Q: The target is guanylate kinase from Eubacteriales, with this sequence: MNKGKLIVISGPSGAGKGTVIKQVLRRKDNVALSVSCTTRAPRPGEQEGVDYYYVSKEKFAQMIEEDGFLEYESFFDNSYGTPEEPVRKQLAQGINVILEIDVKGGMNIKKKVPEAELIFIAPPSMEILRSRLVGRKTETPDQIEKRTKRAFEEMQYQEQYDYVVVNDDLQQAVQQVIDIIEK

The starting minibinder is: MSKEEIARRFIAAVREMGGEGSMAEALRKAGIEDNPENRRKLEEFEDLLMPVKKEAREEAEEERRRRQ

Structure prediction before any mutation:
Amino acid sequence: MNKGKLIVISGPSGAGKGTVIKQVLRRKDNVALSVSCTTRAPRPGEQEGVDYYYVSKEKFAQMIEEDGFLEYESFFDNSYGTPEEPVRKQLAQGINVILEIDVKGGMNIKKKVPEAELIFIAPPSMEILRSRLVGRKTETPDQIEKRTKRAFEEMQYQEQYDYVVVNDDLQQAVQQVIDIIEK
Amino acid sequence: MSKEEIARRFIAAVREMGGEGSMAEALRKAGIEDNPENRRKLEEFEDLLMPVKKEAREEAEEERRRRQ
């Protein structure tokens, strides 16, 4: 049985990463999205082991001390992180695991897991990216400009990724990601 | 206040705070009443808010480095 691959997907907000990932998961039975740990309580409709692994703050801290996360981050009073053991178990079963993370997180994961394959999802242009951000209605023009500048900075890291997939035609981008996974 | 206006104010507050501080402090700075309903409204934007907070912290960290 061939081991699965850890696939790290990054790219600026507005590049369509989530849509690409959703289509890959729909088309391939041997690909799973990573399930994170969180210290927050489940929301209505969320399920243990599906949406998150819900753990105590004490357990989360213990896992940090044991170097048990591929990545982790805090958000105010709560923490989120990708546990390494469940991912490696899935890989050993031949399941490819997608981890969606920012570029700095992706670089850190590559250091910890050199065999990880890093895919950068790029927009066709910065103009198209900006137009997608404007449609969200949650940000002022100044906030959108800051996100656009941050997205441009993130685009500078794509050359350090193993693969770049330009998301112009969704189905072509999805197929390119599948081809990389199956390579 | 609409969910969108709450998110806009909260984002601005988080950025002004350099990605630091408590939820209560961020709500106060944003002019948002700290109650369970408003906290639930912000939870709907968590995927947007998490990178904003991280980015703000990184920007503040870079500024400290440049000044040294």
């Amino acid at each position: 049985m061939n081991k699965g691959k850890l696939i790290v997907i990054s790219g600026p907000s507005g590049a369509g990463k989530g849509t690409v990932i959703k289509q890959v998961l729909r088309r391939k039975d041997n690909v799973a999205l990573s399930v994170s740990c969180t210290t927050r309580a489940p929301r209505p409709g969320e399920q243990e082991g599906v949406d998150y692994y819900y753990v105590s703050k004490e357990k989360f801290a213990q896992m940090i001390e044991e170097d048990g996360f591929l990545e982790y981050e805090s958000f105010f009073d709560n923490s989120y992180g990708t546990p390494e053991e469940p991912v490696r178990k899935q890989l050993a079963q031949g399941i490819n695991v997608i981890l969606e993370i920012d570029v700095k997180g992706g670089m850190n994961i590559k250091k910890k897991v050199p065999e990880a394959e890093l895919i950068f999802i790029a927009p066709p242009s910065m103009e198209i990216l900006r137009s997608r951000l404007v449609g969200r209605k949650t940000e002022t023009p100044d906030q959108i400009e800051k996100r656009t500048k941050r997205a441009f900075e993130e685009m500078q890291y794509q050359e350090q990724y193993d693969y770049v997939v330009v998301n112009d035609d969704l189905q072509q981008a999805v197929q390119q990601v599948i081809d990389i996974i199956e390579k | 206040m609409s969910k969108e206006e709450i998110a806009r104010r909260f984002i601005a507050a988080v950025r002004e705070m350099g990605g630091e501080g408590s939820m209560a402090e961020a709500l106060r700075k944003a002019g948002i009443e700290d109650n369970p309903e408003n906290r639930r409204k912000l939870e709907e934007f968590e995927d947007l808010l998490m990178p904003v907070k991280k980015e703000a912290r990184e920007e503040a960290e870079e500024e400290r480095r440049r000044r040294q």

A: All structures and binding outcomes here are computed predictions, with no measurements behind them.

Q: How does the K53->Y candidate bind compared with the starting design?

A: It is predicted to bind more tightly and becomes the working design. On binder helix 3, the lysine lies against the target's F75 and F76. Tyrosine keeps both contacts and adds a hydrogen bond to the F76 backbone. A ring with a polar tip probably suits this aromatic patch, even though binder E46 loses its salt bridge to target R40 and binder E58 stops packing against target K104.

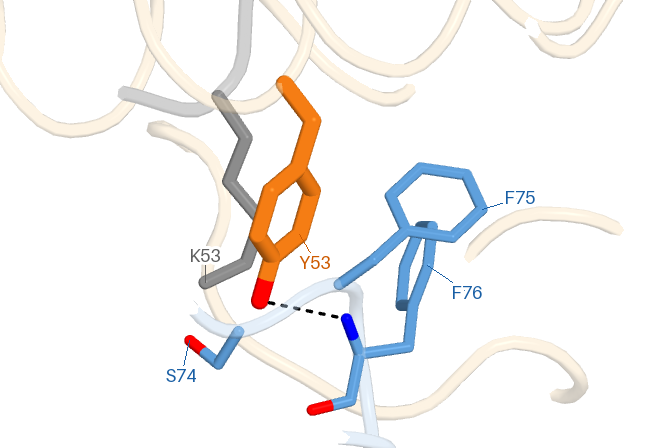
K53->Y beside target S74, F75 and F76, with the old side chain gray, the new one orange and target residues blue. These views use one predicted model apiece and draw its polar contacts as dashes; only those that persist from model to model count as bonds in the text.

Q: What is the impact of E43->D on binding?

A: Most likely negative, so the glutamate stays. Binder E43, on helix 3, rests against target R43 and forms a salt bridge with it. Aspartate has the same charge but is one carbon shorter, so it may lack the reach. That is tentative, because this candidate cannot be placed reliably on the target.

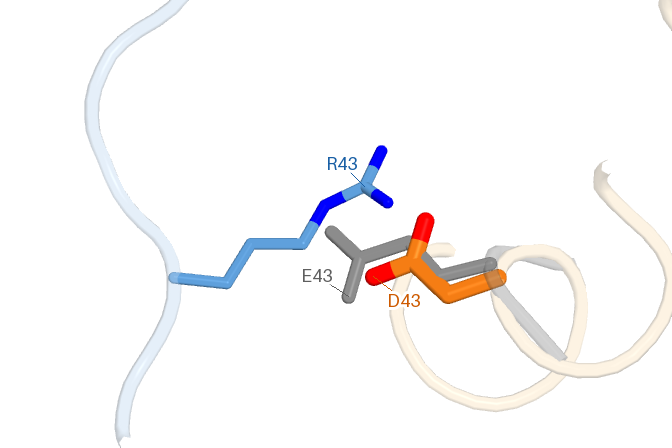
E43->D near target R43, with the variant laid onto the earlier design's pose.

Q: Does E46->V improve, impair or maintain binding?

A: It is predicted to impair binding and is dropped. In the working design, E46 on helix 3 pairs with target R43 and hydrogen-bonds to target Y80. A small, nonpolar valine can do neither, which may explain the loss, although its own contacts are uncertain without a dependable model of the complex.

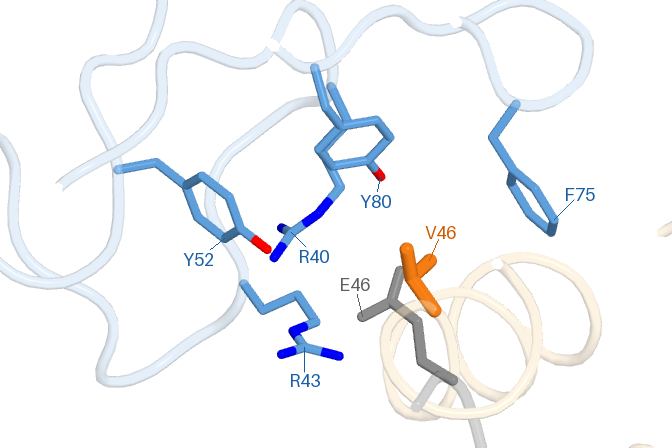
E46->V with target R40, R43, Y52, F75 and Y80.

Q: Is R8->Y expected to keep, gain or lose binding?

A: It is expected to lose binding, so R8 remains. From binder helix 1, this arginine hydrogen-bonds to the backbone of target K137 and lies along T138 and T140 in the same loop. A rigid ring may follow that polar loop less well than a flexible arginine, but no trustworthy bound arrangement emerges to confirm it.

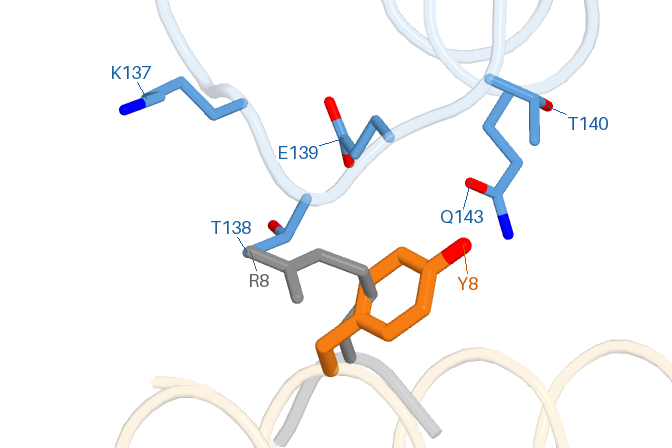
R8->Y with target K137, T138, E139, T140 and Q143.

Q: Would M50->R be an upgrade?

A: Yes, a large predicted upgrade, and it joins Y53 in the working design. The methionine on helix 3 sits against target F75 and Y80. Arginine preserves that packing and adds a salt bridge to target E73, so it probably serves both the aromatic surface and the acid beside it. Binder E46 also regains its bridge to target R40, and binder Y53 now touches target S74.

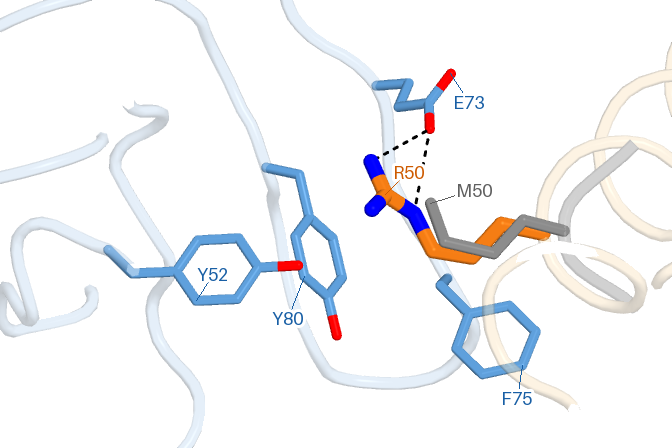
M50->R among target Y52, E73, F75 and Y80.

Q: Does P51->E reduce the binder's hold on the target?

A: No, the modelled hold becomes firmer, and the substitution is carried forward. The proline on helix 3 has no consistent target contact, whereas glutamate hydrogen-bonds to target S13 and forms a salt bridge with target R147. Binder M23 also gains contact with target F75. The new polar pairings are a plausible cause, and removing a proline may also steady the helix.

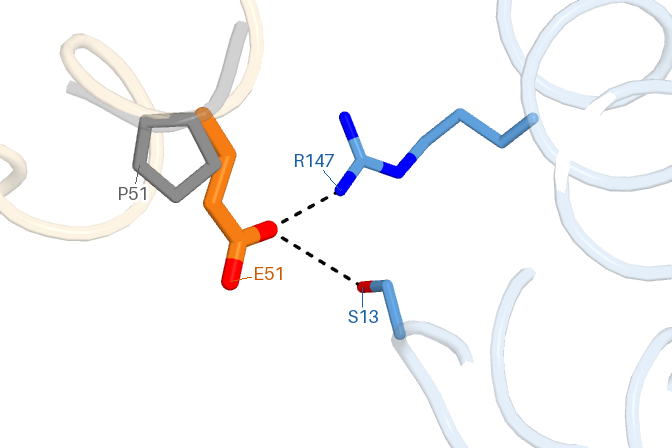
P51->E with target S13 and R147.

Q: How does S22->T compare with the working design, which now has Y53, R50 and E51?

A: Its predicted binding is about the same, so serine stays. Either residue in this binder loop only grazes target F76, and threonine's extra methyl group seems to find little to do.

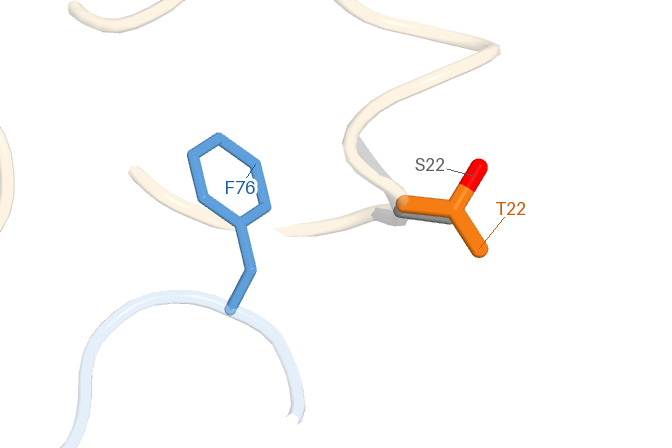
S22->T near target F76.

Q: What effect does E59->A have?

A: A negligible one on predicted binding, and it is not adopted. The glutamate on helix 3 just brushes target K146, and alanine makes no lasting contact. The opposite charges apparently meet too loosely to matter.

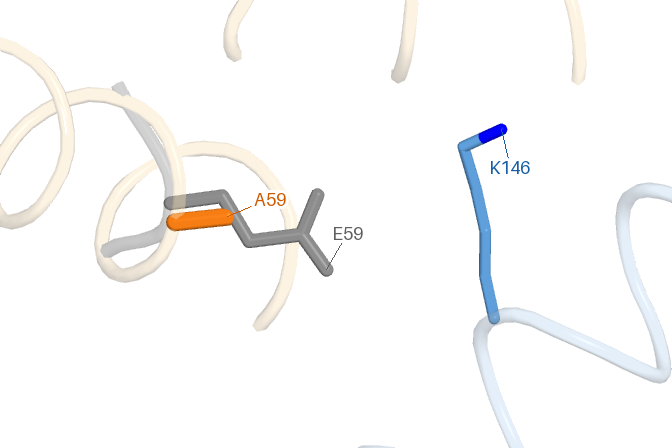
E59->A near target K146.

Q: Would R50->W improve, impair or maintain binding?

A: It is expected to impair binding, so arginine is retained. Tryptophan lies against target E73, F75 and Y80 but cannot form the salt bridge with E73. Elsewhere, binder I11, M23 and A26 lose their packing against target Q143, F75 and F76, respectively. Binder M23 gains a backbone hydrogen bond to target D77, and binder E51 a salt bridge to target R136, evidently without making up the difference. Since arginine outperforms both methionine and tryptophan, its charge probably matters more than bulk.

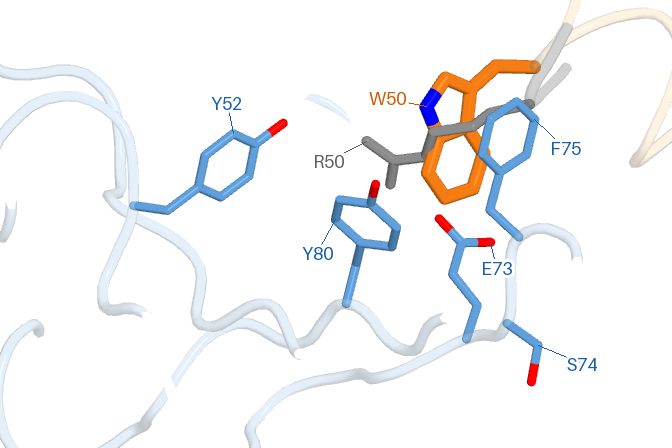
R50->W among target Y52, E73, S74, F75 and Y80.

Q: Should E43->Y keep, gain or lose binding?

A: It is predicted to keep it, and the working design is unchanged. Tyrosine gives up the salt bridge with target R43 but still rests against that residue and also reaches target F75. Binder E46 gains a hydrogen bond to target Y52 and packing against target Y80, while coming close to the like charge of the target's own E46. Taken with the aspartate result, this suggests that reach matters more than charge at binder position 43.

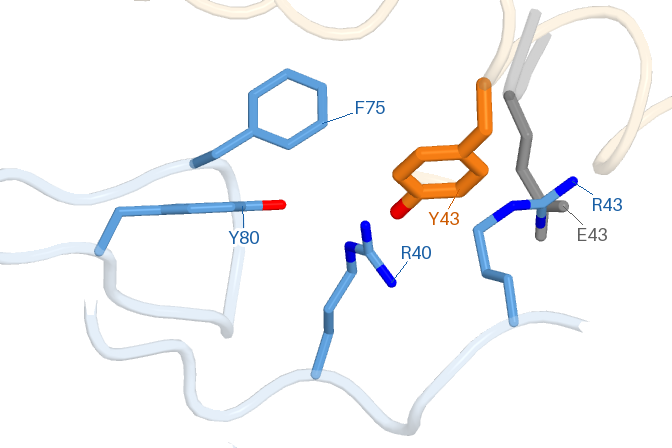
E43->Y with target R40, R43, F75 and Y80.

Q: Suppose K54->R is swapped in. Is that an upgrade?

A: No, the prediction is more of a wash, and lysine stays. From helix 3, it forms salt bridges with target E73 and D102. Arginine keeps only the one with E73, and binder M23 loses contact with target F75. Either positive side chain seems adequate beside these acids.

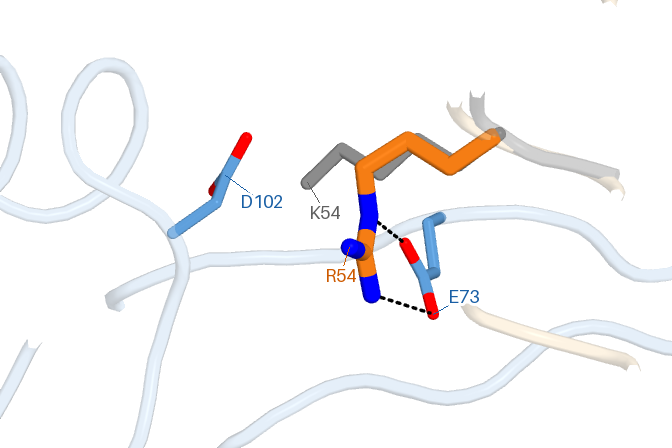
K54->R with target E73 and D102.

Q: Does A12->D loosen the hold on the target?

A: No, the computed hold is essentially unaffected, and the substitution is left out. Alanine on helix 1 scarcely reaches target Q143. Aspartate hydrogen-bonds to it, and binder L48 picks up contact with target E139. The new bond may simply replace one that these polar groups would otherwise make with water.

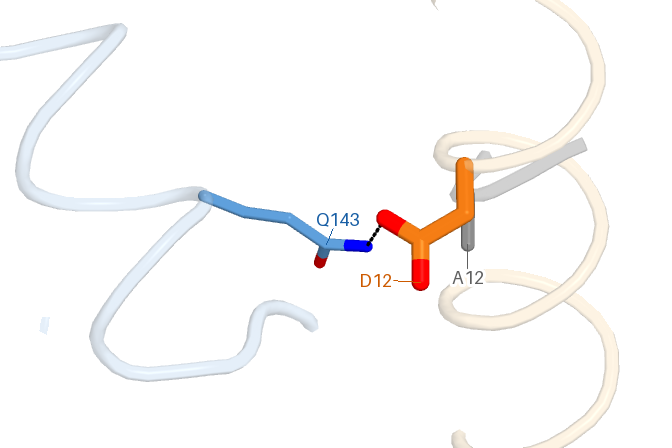
A12->D beside target Q143.

Q: How does the E59->Q candidate bind relative to the working design?

A: About equally well in the prediction, so E59 remains. Glutamine loses the marginal contact with target K146 and finds no stable partner. As with alanine, removing the charge makes little difference, which suggests that this position lies at the fringe of the interface.

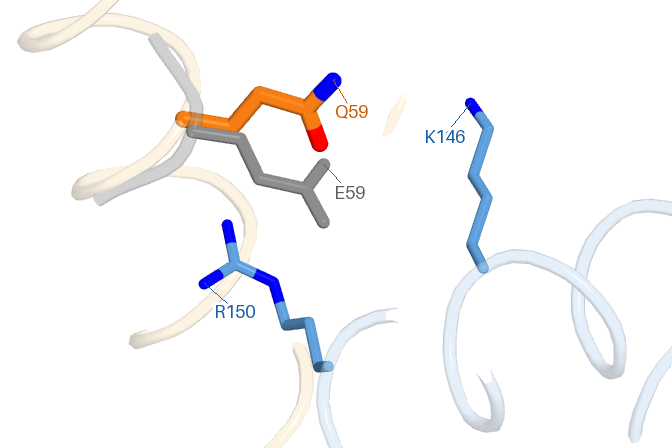
E59->Q near target K146 and R150.

Q: How would you describe the impact of E46->K?

A: Strongly negative for predicted binding, and it is rejected. The binder's glutamate forms salt bridges with target R40 and R43 and a hydrogen bond with target Y80. Lysine loses all of these and merely skims target Y52. Among other shifts, binder E43 stops packing against target R43, and binder D47 ends up near the similarly charged target E100. Valine and lysine both remove the acid, and lysine probably adds repulsion from the arginines.

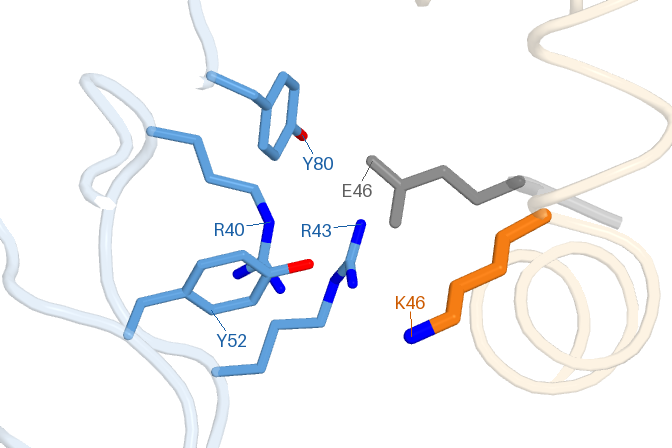
E46->K with target R40, R43, Y52 and Y80.

Q: Does I11->V improve, impair or maintain binding?

A: It is expected to maintain binding, and isoleucine stays. Both side chains pack against target Q143 from helix 1, so isoleucine's extra carbon appears dispensable.

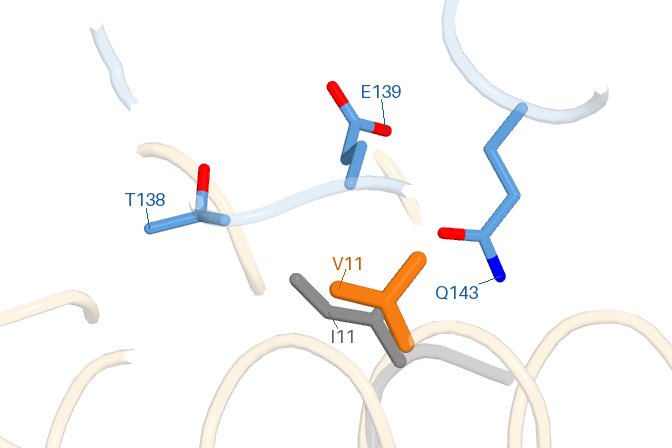
I11->V with target T138, E139 and Q143.

Q: Which design is best overall?

A: The one carrying M50->R + P51->E + K53->Y. It is predicted to bind far better than the starting design, and its interface is modelled with confidence.

Its sequence is: MSKEEIARRFIAAVREMGGEGSMAEALRKAGIEDNPENRRKLEEFEDLLREVYKEAREEAEEERRRRQ

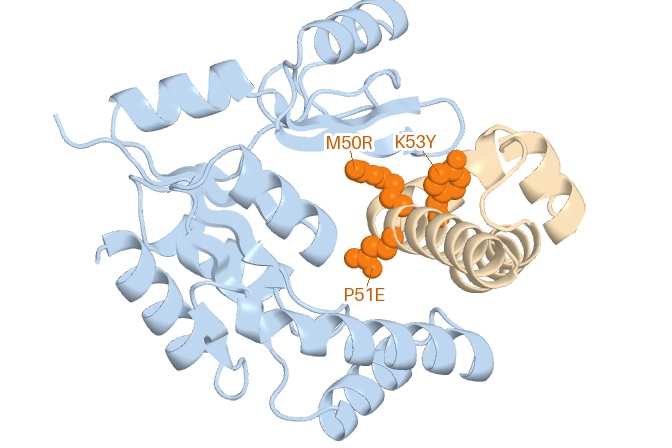
The whole final complex, with the target pale blue, the binder pale orange and the side chains that differ from the start as orange spheres.

Q: What does this target want from a binder?

A: The predictions favor a helix 3 that covers the target's aromatic patch and matches the charges around it. That means arginine at binder position 50 for target E73, F75 and Y80, and tyrosine at 53 for target F75 and F76, including the F76 backbone. They also favor glutamate at 46 for target R40, R43 and Y80, and at 51 for target S13 and R147.

Binder position 43 appears to need enough length to lie against target R43, and 54 accepts lysine or arginine opposite target E73. On helix 1, arginine is preferred to tyrosine at 8, along the target loop around K137 and T138. Binder F10, V14, M23, A26 and L49 add nonpolar contacts to the target's F75 and F76 patch, though no candidate tests them.

The predictions argue against removing or reversing the charge at binder position 46, shortening 43, or trading the arginines at 8 and 50 for aromatic rings. The substitutions at 11, 12, 22 and 59 make little predicted difference, even when one adds a hydrogen bond.